# Fitting a minibinder to a SUKH-3 immunity protein

The surface to be covered consists mostly of strands and loops, with charged, polar and hydrophobic side chains intermixed. It belongs to a SUKH-3 immunity protein from Cytophagales, and the binder is a helical miniprotein of 67 residues. Every structure and effect on binding described here is computed, not measured.

Target: MTKLPVEIIPYFEQAGWMKGRKIDLSNLLKNEFGKYPDNYLIFISEFLDLKVHNIGEREIRIRGESRKIKYDNYIHFDLMYDEELMIDSEGEDGAIKYYSDLMGKKLYPIGMVRDDFTAAVDESLAIYIFNTGILGCVKVHDDPYQGLKNILKNDLYTHAYILEEEGEHKGKWFKRKVPKR

Starting binder: MDDEIIEAYLEKLKKYLEKKLKKLVEEVKEVDDPEEIIELFEAFFFSLDWLFIFFLEKLRFRIYRRR

Predicted structure:
């Protein structure tokens, strides 16, 4: 039995996932295993190197005319550090260090979402996404598998918490309120 | 309202958008196929929706919680 929600299994299978998938991390991490929680290593060994696609269409209105835009709400599971995650091009803290310090939790990247968002987990495998330009951070879910579904299905609007980055509530989470349509 | 915080956020947003637009221009230059050009533009516009959500939510939190 897999922990992946049934709704997203076909997308993962198309990317090469199968139940029981576990890749060997030893060559990739080069003796750095002790720096990572065991649950994180188990999690990434199931998904690393997969590029999971959800290609769809979205309608927008421009000057009162409806147009359809194709999108690919993909997740690419990748451990390669982007130097901008740690230190940006101006020598300041990168996004992963910035958000890790702000929320008081160590973050472990699991990959990229679309082309400019990072997905990461904390030591409990709660899953977050944040913009590499440090424009915002969302806690998607405490369960990383449900979080993967919410990311892949573009369902951040109803279940996510937003990190307050300034003011007296700095470092606190606020539940997003979503108006009914 | 703390204008310095809002101005700093807008500066980060500006830098991000400039980098993103520069990348799009460079990618378009390397592609001759009109269908691939359309796909590059579609991906660019698609990537903006979560950015607007983050941006608007930051403004809402600052307005409703501080004022």
């Amino acid at each position: 039995m897999t922990k992946l929600p049934v709704e997203i299994i076909p997308y993962f299978e198309q990317a090469g996932w199968m139940k029981g998938r576990k890749i060997d991390l030893s060559n990739l991490l080069k003796n750095e295993f002790g720096k990572y929680p065991d649950n994180y290593l188990i999690f990434i060994s199931e998904f690393l190197d997969l590029k999971v696609h959800n290609i769809g269409e979205r309608e927008i209105r421009i000057r009162g005319e409806s147009r359809k835009i194709k999108y690919d709400n993909y997740i690419h599971f990748d451990l390669m550090y982007d130097e901008e995650l740690m230190i940006d091009s101006e020598g300041e803290d990168g996004a992963i260090k910035y958000y890790s310090d702000l929320m008081g939790k160590k973050l472990y990247p699991i990959g990229m979402v679309r082309d400019d968002f990072t997905a990461a987990v904390d030591e409990s495998l709660a899953i977050y996404i944040f913009n590499t330009g440090i424009l915002g951070c969302v806690k998607v879910h405490d369960d990383p598998y449900q979080g993967l579904k919410n990311i892949l299905k573009n369902d951040l609007y109803t279940h996510a918490y937003i990190l307050e980055e300034e003011g007296e509530h700095k470092g606190k989470w606020f539940k997003r309120k979503v108006p009914k349509r | 309202m703390d204008d310095e915080i809002i101005e700093a956020y807008l500066e980060k947003l500006k830098k991000y958008l400039e980098k993103k637009l520069k990348k799009l221009v460079e990618e378009v230059k390397e592609v001759d196929d009109p269908e691939e050009i359309i796909e590059l533009f579609e991906a660019f516009f698609f990537s903006l929706d979560w950015l607007f959500i983050f941006f608007l939510e930051k403004l809402r939190f600052r307005i409703y919680r501080r004022r």

Each binder mutant is compared with the reference, the best design so far. The first reference is the starting binder, which cannot be placed reliably on the target.

## Glu39→Asp and Ser47→Asn

What happens when helix 2 has an acid shortened and a hydroxyl exchanged for an amide?

Predicted affinity is about the same, and placement remains uncertain. The reference stands.

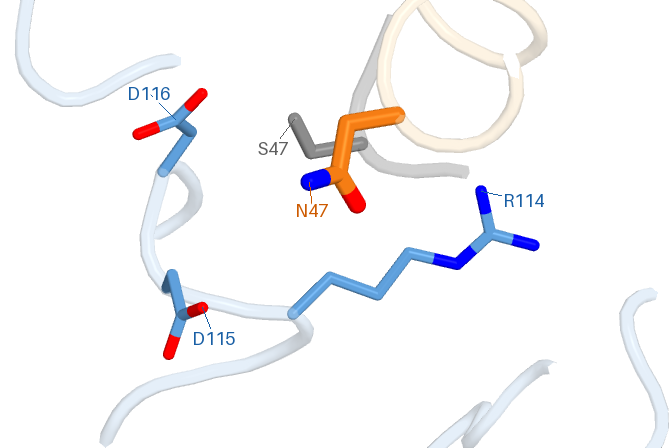
Ser47→Asn, with the old side chain gray, the new one orange, and target Arg114, Asp115 and Asp116 blue. The close-ups each come from a single predicted structure, whose polar contacts are dashed; the text follows the consensus of the predictions, so the two can differ.

## Phe46→His and Trp50→Leu

How does helix 2 fare with a polar ring and a smaller aliphatic group replacing two large aromatics?

The mutant is predicted to bind more weakly and is dropped. Lost hydrophobic surface may matter, but there are no dependable contacts to confirm this.

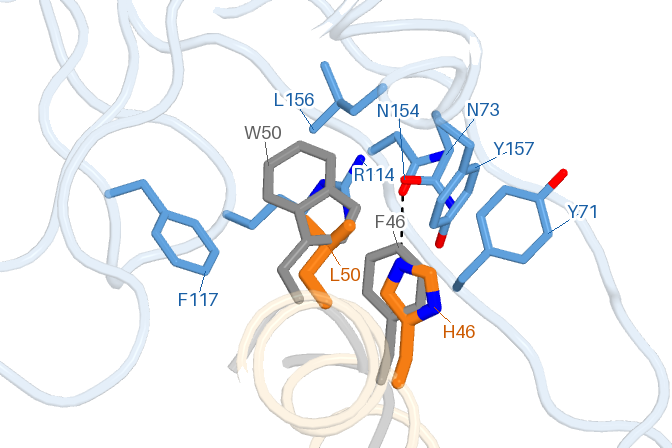
Phe46→His and Trp50→Leu with target Tyr71, Arg114, Phe117 and Leu156.

## Glu42→Tyr and Leu51→Phe

What if helix 2 instead gains two aromatic rings?

Predicted affinity is lower, so neither is kept. The binder's position is still too uncertain to suggest why.

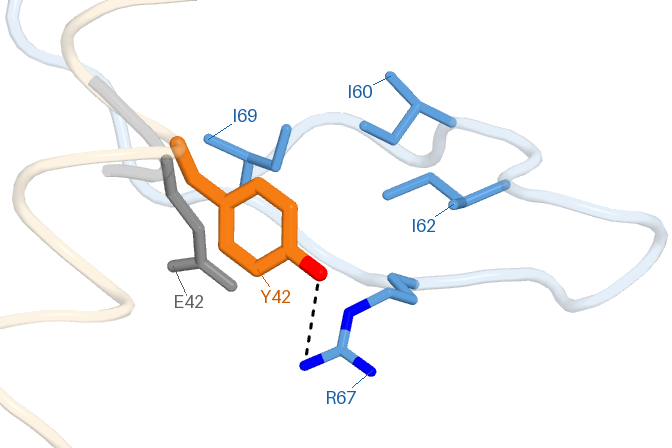
Glu42→Tyr, with the old binder overlaid on the new pose, beside target Ile60, Arg67 and Ile69.

## Ile5→His and Phe61→His

What comes of replacing one hydrophobic residue in each helix with histidine?

Computed binding is essentially unchanged, and no clear binding mode emerges. The starting binder remains the reference.

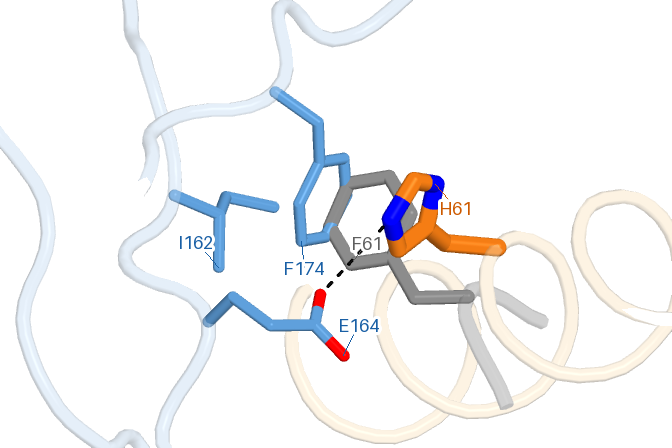
Phe61→His with target Ile162, Glu164 and Phe174.

## Lys12→Arg, Glu42→Asp, Phe45→Tyr and Phe46→His

What follows when helix 1 swaps one base for another, while helix 2 takes a shorter acid and two more polar rings?

Predicted affinity is higher, and this becomes the reference, now with a credible placement. Arg12 rests on target Leu135, and Tyr45 on target Ile60 and Ile69. Asp42 touches target Ile69 and hydrogen-bonds to the backbone of target Lys70.

His46 hydrogen-bonds to target Arg58 and Asn73, as a phenylalanine ring cannot. That plausibly helps, but histidine also appeared in the unfavorable pairing with Trp50→Leu, and no single mutation can take the credit.

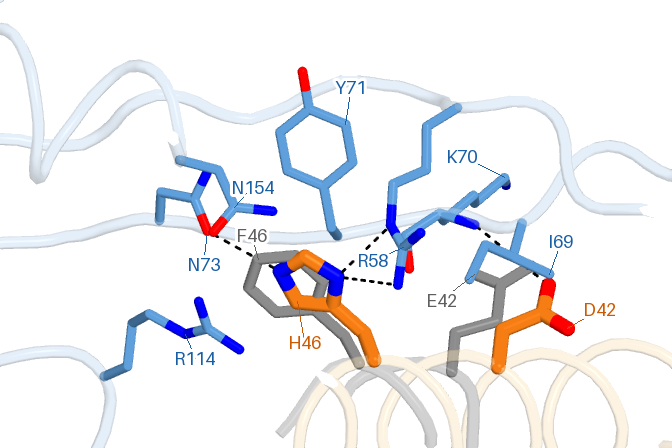
Phe46→His and Glu42→Asp with target Arg58, Ile69, Lys70 and Asn73.

## Ile5→Phe and Asp42→Phe

Ile5 in helix 1 touches target Glu166 and Gly167, while Asp42 bonds to the target backbone. How does phenylalanine do at both positions?

The pair is computed to be unfavorable and is discarded. Placement becomes unreliable again, perhaps because the rings are too bulky or lack aspartate's hydrogen-bonding ability.

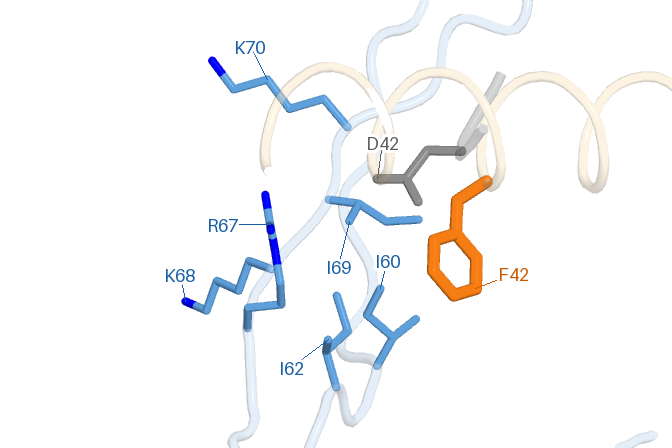
Asp42→Phe with target Arg67, Ile69 and Lys70.

## Glu39→Asp and Ser47→Asn, revisited

In the current reference, Glu39 forms a salt bridge with target Lys70, and Ser47 grazes target Arg114. What does this pair of mutations do here?

The mutant is predicted to bind more tightly and becomes the reference. Asp39 keeps the salt bridge, and Asn47 hydrogen-bonds to target Arg114 and Asp115. Since the pair was neutral earlier, its benefit probably depends on helix 2 already being seated beside this loop.

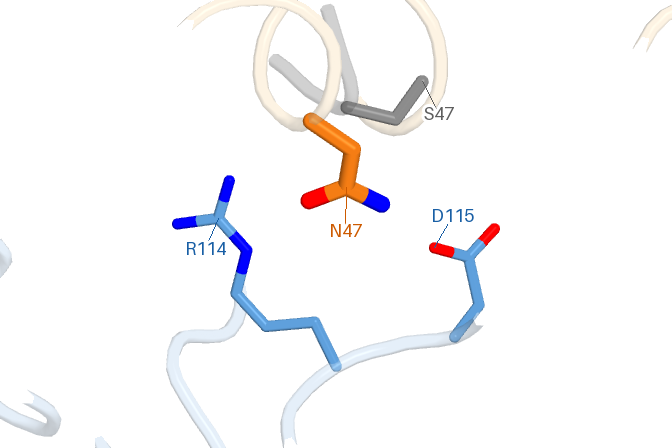
Ser47→Asn with target Arg114 and Asp115.

## Ile5→Ser and Asp42→Glu

Ile5 lies against target Glu166, and Asp42 now also pairs with target Arg67. What if the first shrinks and the second lengthens?

Predicted affinity falls, and the reference stays. Ser5 makes no lasting contact, while Glu42 keeps the backbone hydrogen bond but loses the salt bridge. Either loss could be responsible.

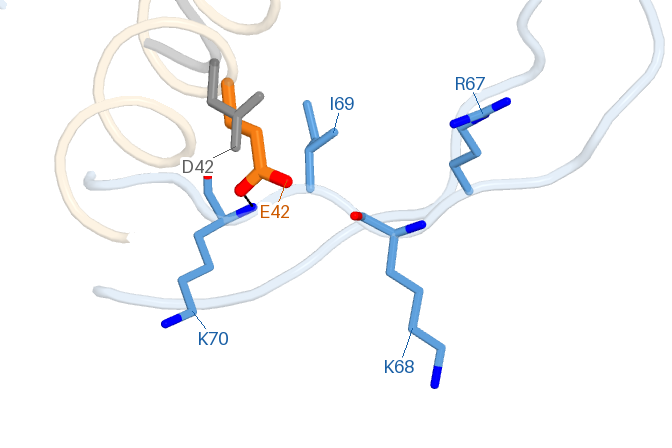
Asp42→Glu with target Arg67, Ile69 and Lys70.

## Tyr45→Leu and Leu51→Met

Tyr45 spans target Ile60 and Ile69, whereas Leu51 has no consistent partner. How do leucine and methionine compare?

Binding is predicted to be weaker, so both are set aside. Met51 reaches target Leu135, but Leu45 covers only target Ile69. A broad ring may suit the two isoleucines better.

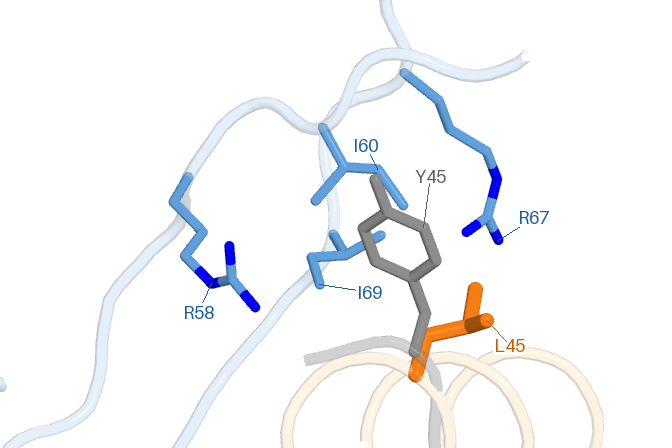
Tyr45→Leu with target Ile60 and Ile69.

## Ile5→His and Trp50→Asp

Ile5 contacts target Glu166. Trp50 sits among target Val113, Arg114, Phe117, Ile129 and Leu156 and hydrogen-bonds to target Asn154. What do more polar replacements bring?

They are computed to be unfavorable and are not retained. His5 only brushes target Glu166. Asp50 keeps the hydrogen bond and forms salt bridges with target Arg114 and Arg181, but these probably cannot repay the lost hydrophobic burial.

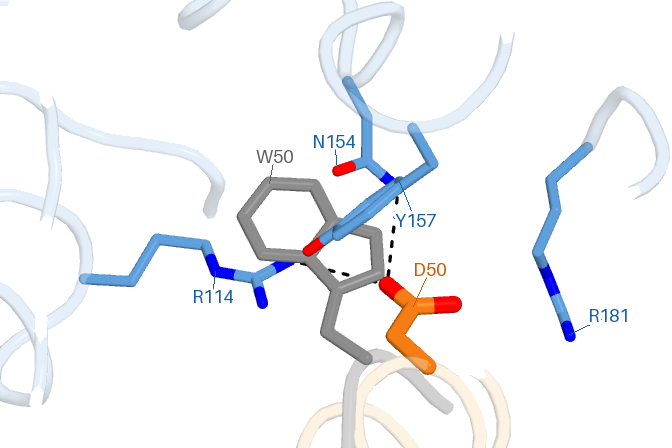
Trp50→Asp, with the old binder overlaid on the new pose, beside target Arg114, Asn154 and Arg181.

## Lys23→Arg, His46→Tyr, Asp49→Met and Lys58→Trp

Lys23 in helix 1 skims target Asp115. In helix 2, His46 bonds to target Arg58 and Asn73, Asp49 to target Arg114 and Asn154, and Lys58 to target Glu165. What does replacing all four do?

Predicted affinity is far lower, and the mutant is rejected. It has no trustworthy placement, plausibly because several hydrogen bonds and salt bridges are disrupted at once.

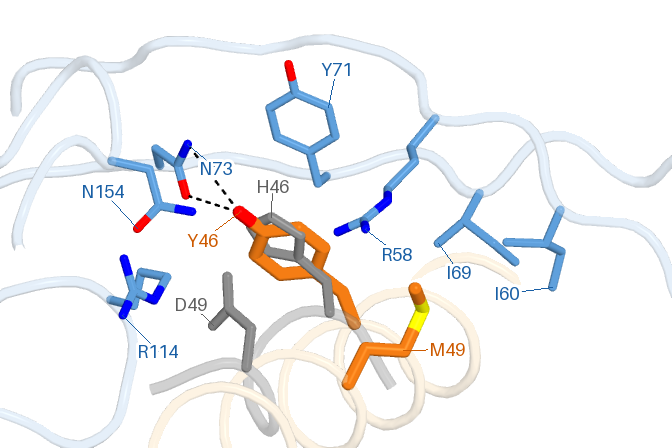
His46→Tyr and Asp49→Met with target Arg58, Asn73, Arg114 and Asn154.

## Ala43→Gln and Ile53→Phe

On helix 2, Ala43 scarcely reaches target Lys70, and Ile53 leans on target Tyr157. What is the effect of enlarging both?

This mutant is predicted to bind far more tightly and takes over as the reference. Gln43 hydrogen-bonds to the backbone of target Asp72, and Phe53 covers target Leu156, Tyr157 and Ile162. Binder Tyr9 also gains hydrogen bonds. Fuller hydrophobic packing and the added polar anchors may both contribute.

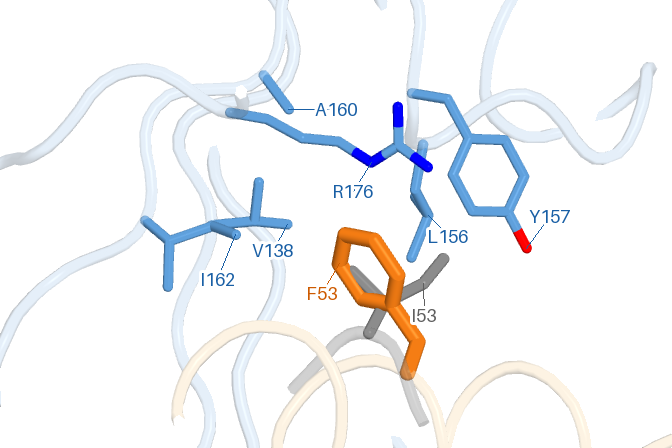
Ile53→Phe with target Leu156, Tyr157 and Ile162.

## Glu57→Ser and Arg62→His

Late in helix 2, Glu57 forms a salt bridge with target Arg176, and Arg62 with target Glu164. How do shorter, largely neutral residues fare?

They are computed to be strongly unfavorable, leaving the reference unchanged. Both salt bridges become simple hydrogen bonds, and binder Tyr9 loses two links to the target. Charge pairing appears valuable at one or both sites.

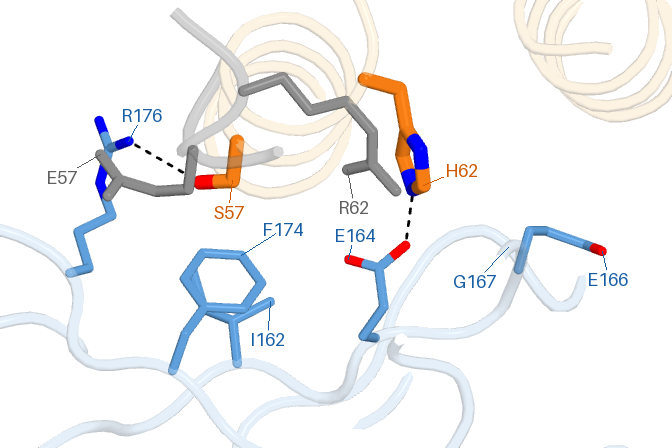
Glu57→Ser and Arg62→His with target Glu164 and Arg176.

## Lys19→His and Trp50→Asp

Lys19 in helix 1 has no regular partner, while Trp50's contacts now include target Ile151. What happens with aspartate at 50 in this combination?

Much weaker binding is predicted, and neither mutation is kept. His19 touches target Leu85, and Asp50 bonds to target Arg114 and Tyr157. As before, the likely cost is leaving the hydrophobic pocket without its tryptophan.

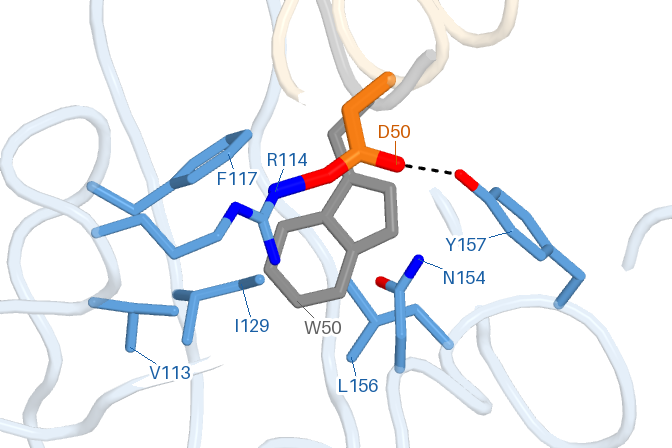
Trp50→Asp with target Arg114, Phe117, Ile129 and Tyr157.

## Ala8→Lys and Phe54→Ile

Ala8 in helix 1 makes no stable contact. Phe54 in helix 2 lies on a patch including target Phe117, Ile134, Val138 and Leu156. What results from adding a charge and trimming the hydrophobic side chain?

Predicted affinity rises, and both mutations are carried forward. Lys8 forms a salt bridge with target Glu166. Ile54 touches fewer residues but retains target Phe117, Ile134 and Val138. The new charge pair may explain the gain, though the two effects are not separated.

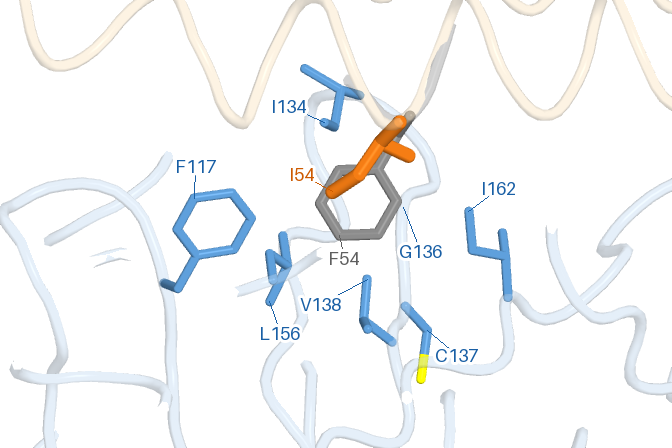
Phe54→Ile with target Phe117, Ile134 and Val138.

## The final design and what the target wants

That last mutant is the best overall, with a confidently modelled interface and far higher predicted affinity than the start.

Final binder: MDDEIIEKYLERLKKYLEKKLKKLVEEVKEVDDPEEIIDLFDQFYHNLDWLFFIFLEKLRFRIYRRR

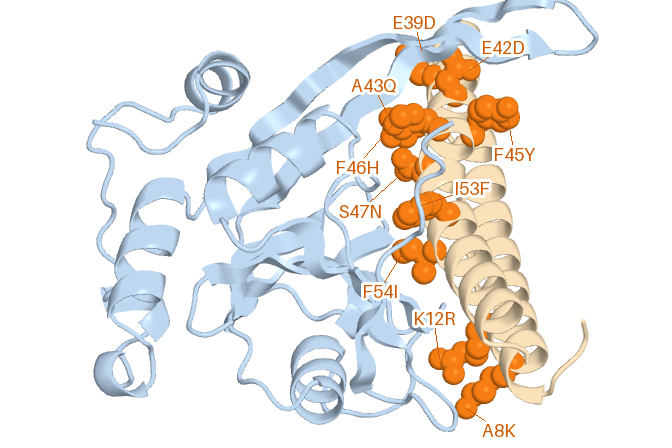
The final complex, with the target pale blue, the binder pale orange, and side chains that differ from the start as orange spheres.

The predictions favor a hydrophobic center on helix 2: tryptophan at 50 against target Phe117, Ile129 and Leu156, phenylalanine at 53, and a nonpolar residue such as isoleucine at 54. A ring at 45 covers target Ile60 and Ile69.

Around this center, they favor hydrogen bonding from binder Gln43, His46 and Asn47, along with matched charges. Binder Asp42, Asp49 and Glu57 meet target Arg67, Arg114 and Arg176, while binder Lys8 and Lys58 meet target Glu166 and Glu165. From helix 1, Tyr9, Arg12 and Tyr16 add packing and hydrogen bonds.

The models argue against shrinking or charging position 50, enlarging Asp42, and neutralizing the salt bridges. Because mutations always came in groups, these preferences for individual positions remain inferences.